# A minibinder on the sheet of CyaY

The surface this binder covers on CyaY, an iron donor protein from Myxococcota, is a set of beta strands and their connecting loops. Valines, alanines and a tryptophan give it a nonpolar character, mixed with lysines, polar side chains and exposed backbone. The binder is an 86-residue minibinder that meets it with its second and third helices.

Target sequence: MDETRFDQLGRAELRAIEDAFEDVDPDDVEVSSSDGVLTLELRDGVKVVINTHRAARQIWMAAVASAWKFDYDDATGRWRTAAGDDLRDTIRRLVAERVGVEVPL

Starting binder: SLYKKKVRKDMEEAIAILKKFLKIYDDEAIKNALTLVEQAKENLGKVDKAQLRKFVADLKDYAKDLPPELSKAVVAIAEKIKKELQ

Every structure and binding outcome here comes from computed models of the complex, not from measurement. Each step makes one mutation in the running best, which is the starting binder until a variant outranks it.

## Helix 2 beside the strands

Problem 1: The binder's Glu28 hydrogen bonds to the backbone of target Arg54. What does E28Q do?

Solution: Predicted binding is about the same, so the running best stays. Gln28 only grazes target Val37, Asn51 and Thr52, which suggests the original hydrogen bond contributes little here.

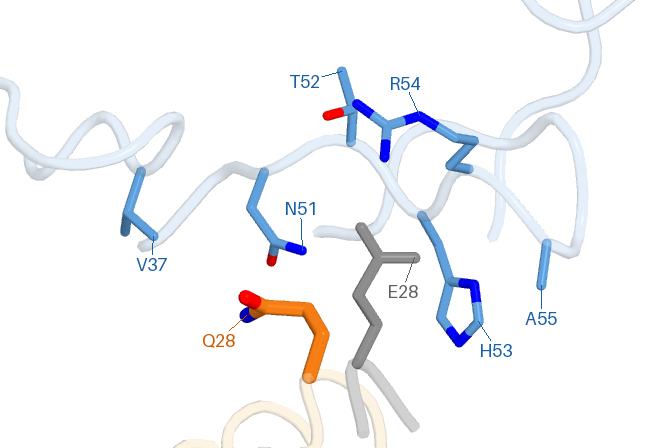
E28Q, with the old side chain gray, the new one orange, and target residues including Asn51, Thr52 and Arg54 blue. These views use one predicted model apiece and draw its polar contacts as dashes; the text follows the consensus of the predictions, so the two can differ.

## Helix 3 and the target loop

Problem 2: Binder Phe55 rests against Ala65 in a target loop. How does the smaller side chain of F55L fare?

Solution: This variant is predicted to bind worse and is set aside. Its placement on the target is uncertain, so contacts cannot explain the result.

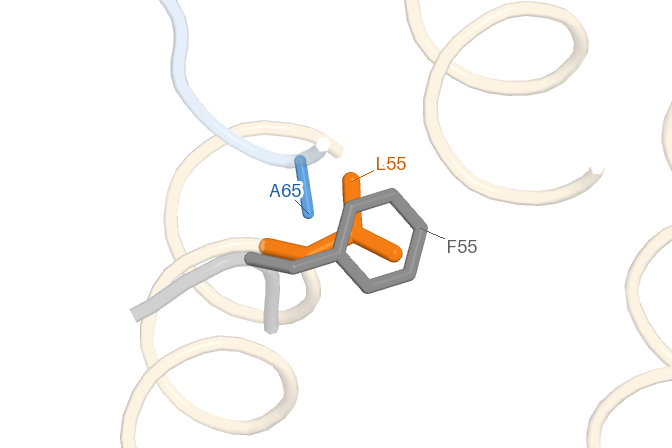
F55L beside target Ala65.

Problem 3: What if F55P puts proline at that same contact with target Ala65?

Solution: The mutation is computed to be strongly unfavorable, and no reliable pose emerges. Proline lacks a backbone amide hydrogen and may disrupt helix 3.

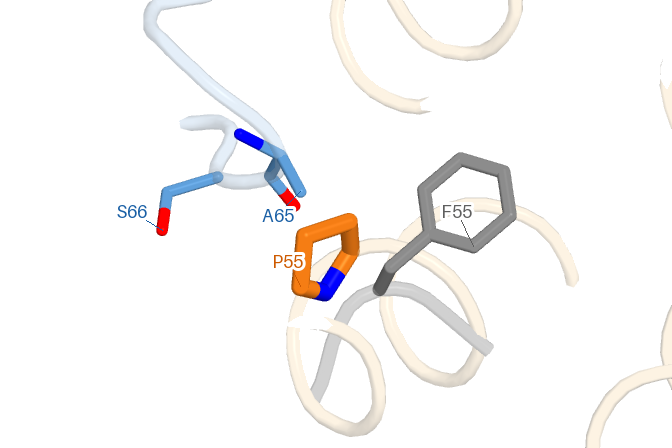
F55P laid onto the earlier design's pose, with target Ala65 and Ser66.

Problem 4: Binder Gln51 just brushes target Ala65. What happens with Q51R?

Solution: It is predicted to impair binding severely. The modelled complex is too uncertain to show why, though a longer, charged side chain may be hard to accommodate by this largely nonpolar loop.

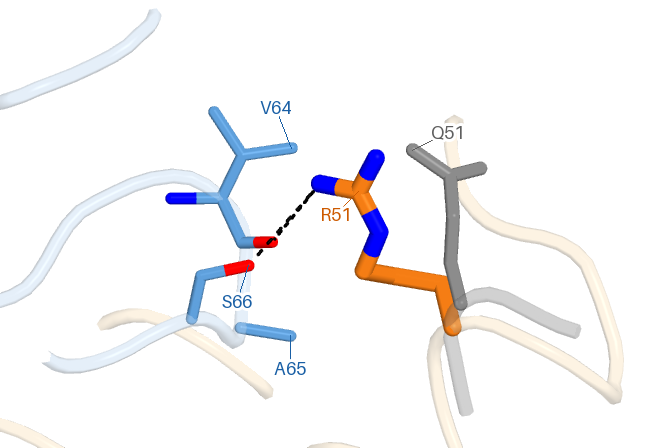
Q51R with target Val64, Ala65 and Ser66.

## The face of helix 2

Problem 5: Binder Ala29 makes only glancing contact with target His53. How does the bulkier A29L compare?

Solution: It is computed to be unfavorable, and alanine stays. Crowding by the branched leucine is possible, but there is no trustworthy pose to check.

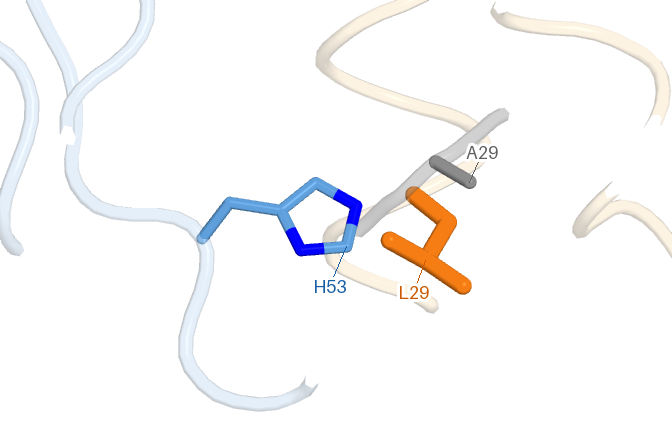
A29L beside target His53.

Problem 6: Binder Leu36 lies against target Ala67. What comes of swapping in its isomer with L36I?

Solution: The variant is predicted to bind far worse, with no dependable placement. Isoleucine branches right beside the backbone, which may suit both the helix and the local packing less well.

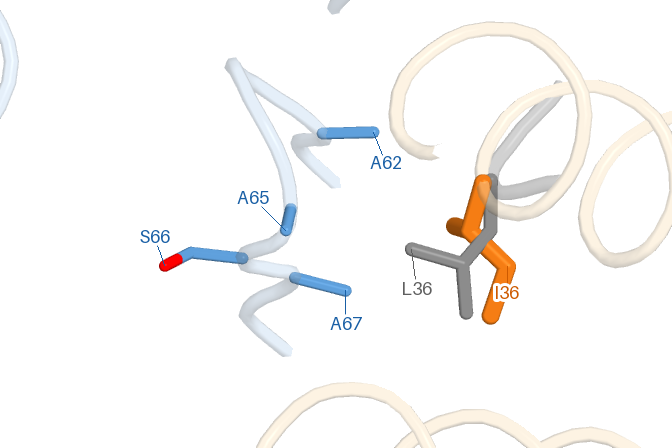
L36I with target Ala62, Ala65, Ser66 and Ala67.

Problem 7: Binder Gln39 leans on target Lys47. What is the effect of Q39L?

Solution: It is predicted to improve binding greatly and joins the running best. Leu39 keeps the Lys47 contact and also reaches target Val49 and Ala62, probably burying this nonpolar patch better than an amide can. Elsewhere, binder Ala29 settles against target His53, while binder Asn43 and Tyr62 hydrogen bond to the target backbone at Val64 and Trp68, respectively.

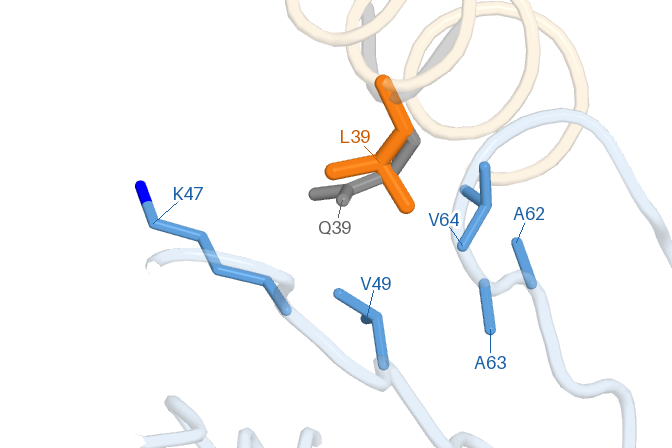
Q39L among target residues including Lys47, Val49 and Ala62.

## Acidic side chains at the target backbone

Problem 8: Binder Asp58 touches target Ala67 and hydrogen bonds to its backbone. What does reversing the charge with D58K do?

Solution: The reversal is computed to be highly unfavorable and is dropped. Lys58 keeps the hydrogen bond but not the packing. Binder Glu42 gains a salt bridge to target Lys47, yet binder Leu36 and Leu39 lose contact with target Ala67 and Lys47, and binder Asn43 loses its backbone bond. The long, positive side chain may unsettle the seating of helix 2.

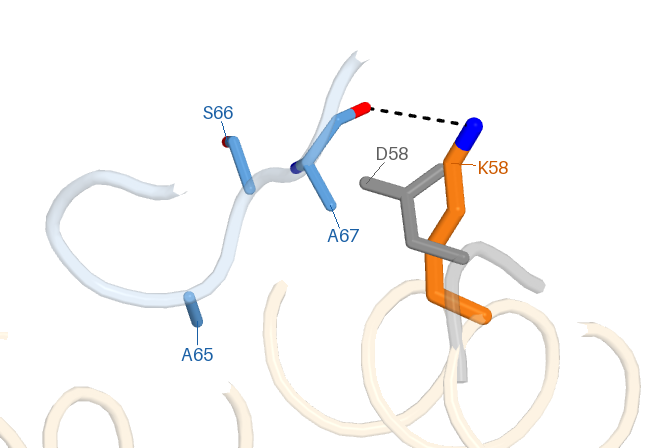
D58K with target Ala65, Ser66 and Ala67.

Problem 9: In the running best, Glu28 touches target His53 and bonds to the backbone of target Arg54. How does E28Q fare alongside Q39L?

Solution: This time it is predicted to improve binding, and it is carried forward. Gln28 keeps only the His53 contact. Binder Thr35 and Leu36 pick up target Trp60 and Ser66, and binder Glu42 pairs with target Lys47. Meanwhile, binder Ala29 and Leu39 leave target His53 and Lys47, and binder Asp58 loses its backbone bond. Since E28Q is neutral in step 1, the benefit may come from a reseating that depends on Leu39.

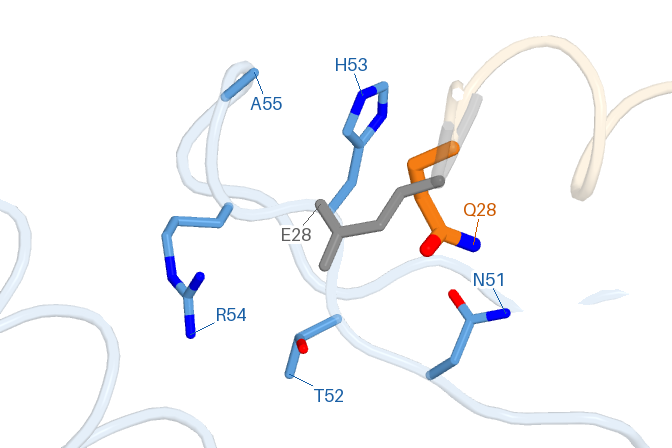
E28Q near target residues including His53 and Arg54.

## The nonpolar patch and adjoining loop

Problem 10: Binder Leu39 now sits on target Ala62. What follows from L39K?

Solution: Lysine is predicted to impair binding sharply, and the pose becomes uncertain. A positive charge is probably costly on a nonpolar patch so near target Lys47.

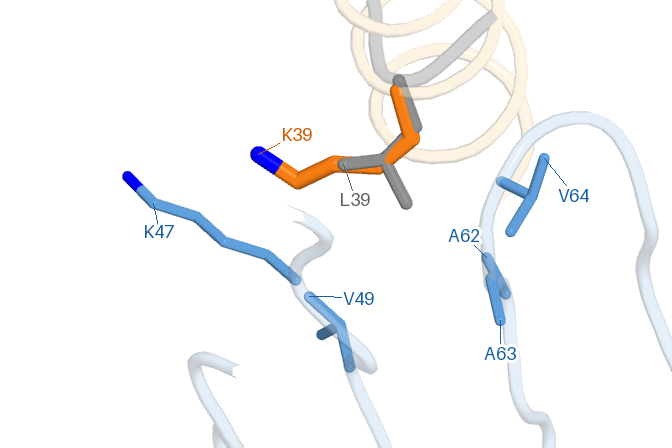
L39K with target residues including Lys47, Val49 and Ala62.

Problem 11: Binder Phe55 still covers target Ala65. How does the larger ring of F55W do?

Solution: The variant is predicted to bind much worse. Trp55 still meets Ala65 and binder Leu39 gains target Val49, but binder Leu36 leaves target Ser66 and binder Asn43 loses its bond to target Val64. The extra bulk may displace the binder from the loop.

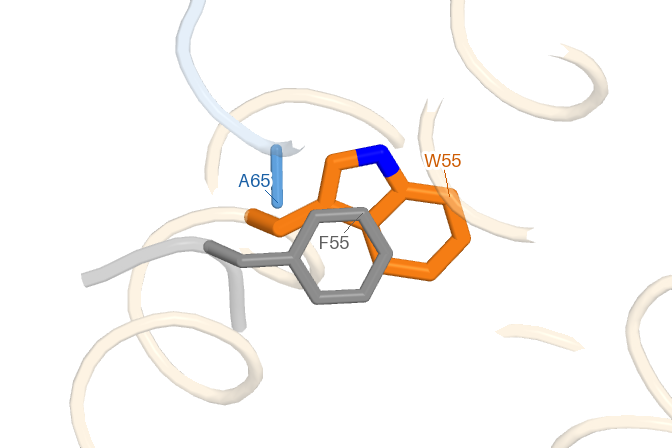
F55W beside target Ala65.

Problem 12: Binder Asn43 lies against target Val64 and hydrogen bonds to its backbone. What does N43S change?

Solution: It is computed to be very unfavorable. Ser43 touches Val64 without the hydrogen bond, probably because it is too short. Binder Thr35 and Leu36 also lose target Trp60 and Ser66, and new contacts from binder Leu39 and Asp58 apparently do not compensate.

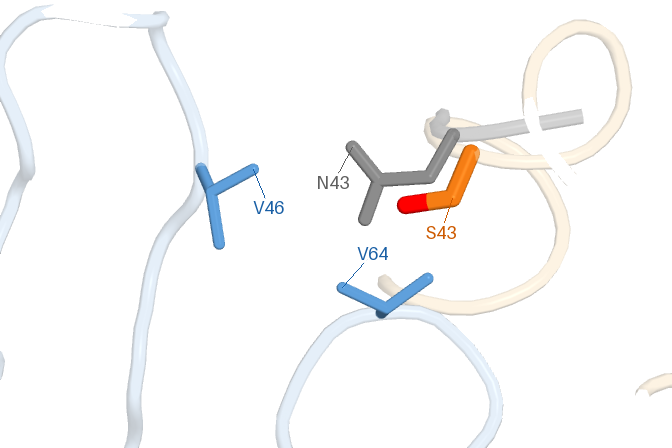
N43S with target Val46 and Val64.

Problem 13: Back at binder Leu39, on target Ala62, what does the aromatic L39F bring?

Solution: Predicted binding is far worse, so leucine stays. Phe39 reaches target Lys47, Val49 and Ala62, and helix 3 gains contacts. However, binder Thr35 loses target Trp60, binder Glu42 its salt bridge, and binder Lys46 its bond to the backbone of target Asp44. The ring may be too large for its neighbors to stay seated.

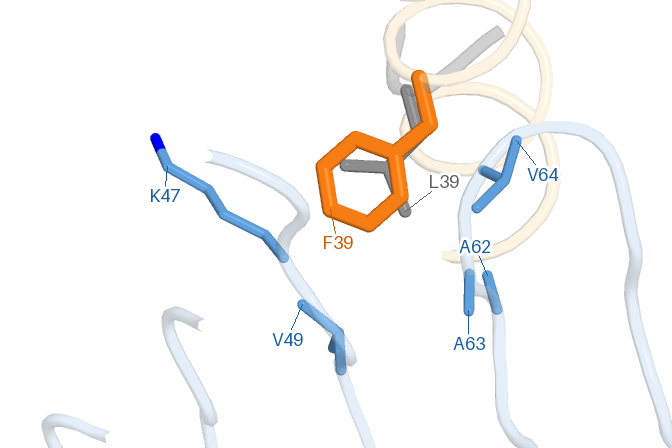
L39F among target residues including Lys47, Val49 and Ala62.

## Around the target's tryptophan

Problem 14: Binder Tyr62 lies across target Ala67 and Lys69 and bonds to the Ala67 backbone. What happens with Y62N?

Solution: The mutation is computed to be favorable and enters the running best. Asn62 trades those contacts for a hydrogen bond to target Trp60. Binder Leu39 regains target Val49, binder Asp58 bonds to the Ala67 backbone, and binder Asp65 forms a salt bridge with Lys69. A smaller polar residue may give these neighbors room to engage.

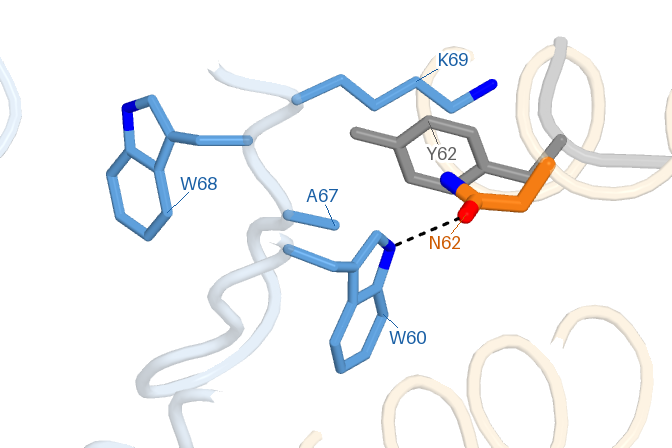
Y62N with target Trp60, Ala67, Trp68 and Lys69.

Problem 15: Binder Leu36 now contacts target Trp60, Ser66 and Ala67. How does L36F compare?

Solution: It is computed to be neutral, and leucine is retained. Phe36 keeps those contacts and adds target Ala65. Branching near the backbone may matter more than size here, although isoleucine is tested in a different background.

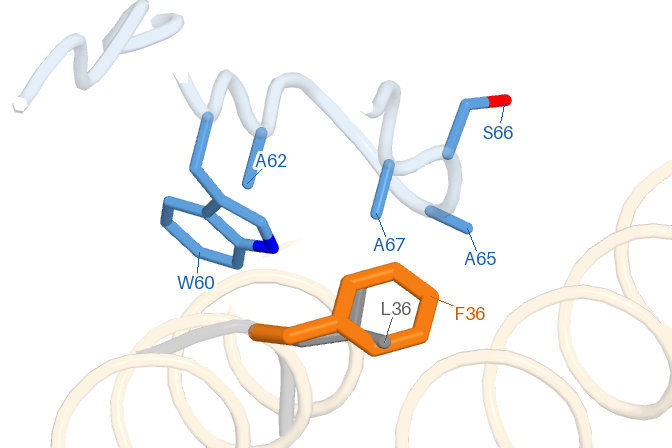
L36F with target residues including Trp60, Ala65 and Ala67.

## The flanks of the interface

Problem 16: Binder Asp58 hydrogen bonds to the backbone of target Ala67. What if D58G removes the side chain?

Solution: Predicted binding is essentially unchanged, and the running best stands. Gly58 makes no consistent target contact. The bond seems dispensable, so the D58K penalty more likely reflects adding lysine than losing aspartate.

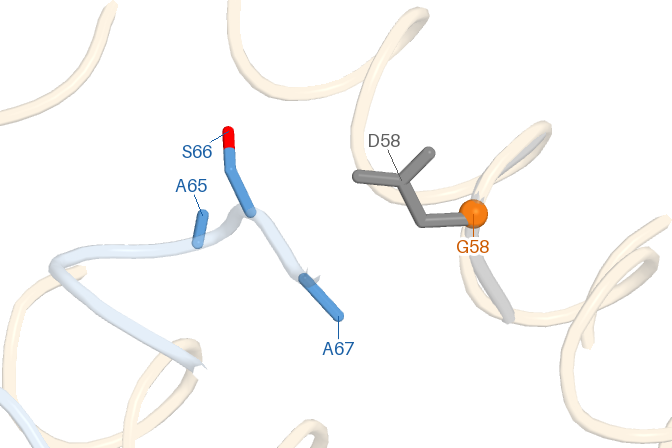
D58G with target Ala65, Ser66 and Ala67.

Problem 17: Binder Phe55 remains against target Ala65. What does F55L do in the current background?

Solution: The variant is predicted to bind about as well and is not adopted. Leu55 preserves the Ala65 contact. The mutations kept since step 2 may make the interface less reliant on the ring.

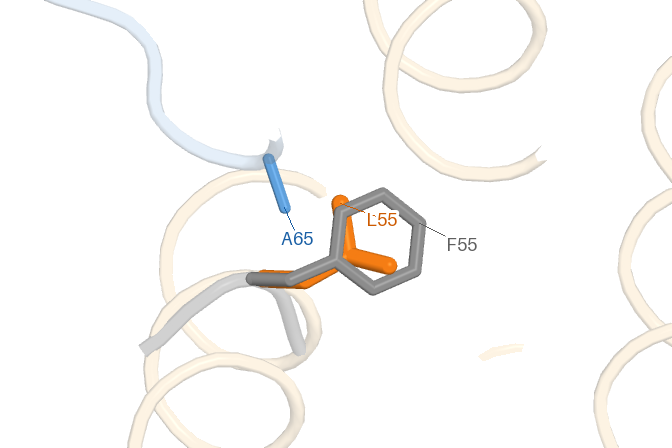
F55L next to target Ala65.

Problem 18: Binder Ala29 scarcely reaches target His53. What is the effect of A29H?

Solution: The change is computed to be neutral, so alanine remains. His29 rests against His53, while binder Asp65 loses its salt bridge to target Lys69. The gain and loss may cancel.

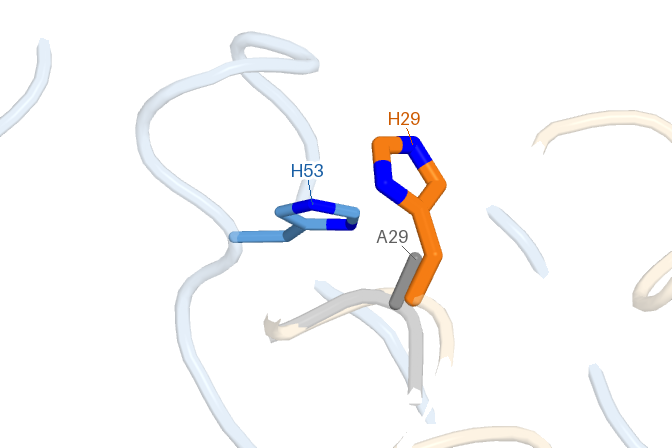
A29H beside target His53.

## The whole interface

The best design overall is E28Q+Q39L+Y62N. It is predicted to bind far better than the start, with a confidently modelled interface.

Final binder: SLYKKKVRKDMEEAIAILKKFLKIYDDQAIKNALTLVELAKENLGKVDKAQLRKFVADLKDNAKDLPPELSKAVVAIAEKIKKELQ

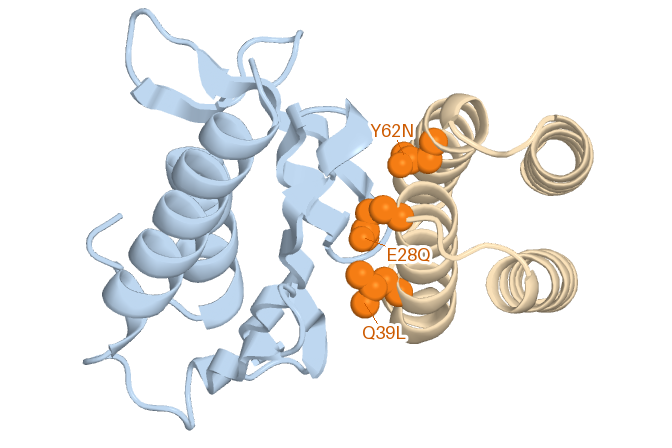
The final complex, with the target pale blue, the binder pale orange, and side chains that differ from the start as orange spheres.

The predictions favor a nonpolar center on helix 2. Binder position 39 does best with a medium-sized leucine over target Val49 and Ala62, while position 36 accepts leucine or phenylalanine against target Trp60 and Ala67. On helix 3, Phe55 covers target Ala65, with leucine matching it only in the final background.

Around that center, they favor neutral amides on the binder: Asn43 to reach the backbone of target Val64, Asn62 to bond with target Trp60, and, once Leu39 is present, Gln28 against target His53. The final model also has binder Asn32 bonding to target Asn51, and binder Glu42, Asp61 and Asp65 pairing with the target's lysines, though no step tests these directly.

They disfavor positive charge at binder positions 39, 51 and 58, oversized rings such as Phe39 and Trp55, a shortened side chain at 43, leucine at 29, isoleucine at 36 and proline at 55. On this surface, the predictions tend to favor a side chain that fits its own patch while leaving the rest of helix 2 seated.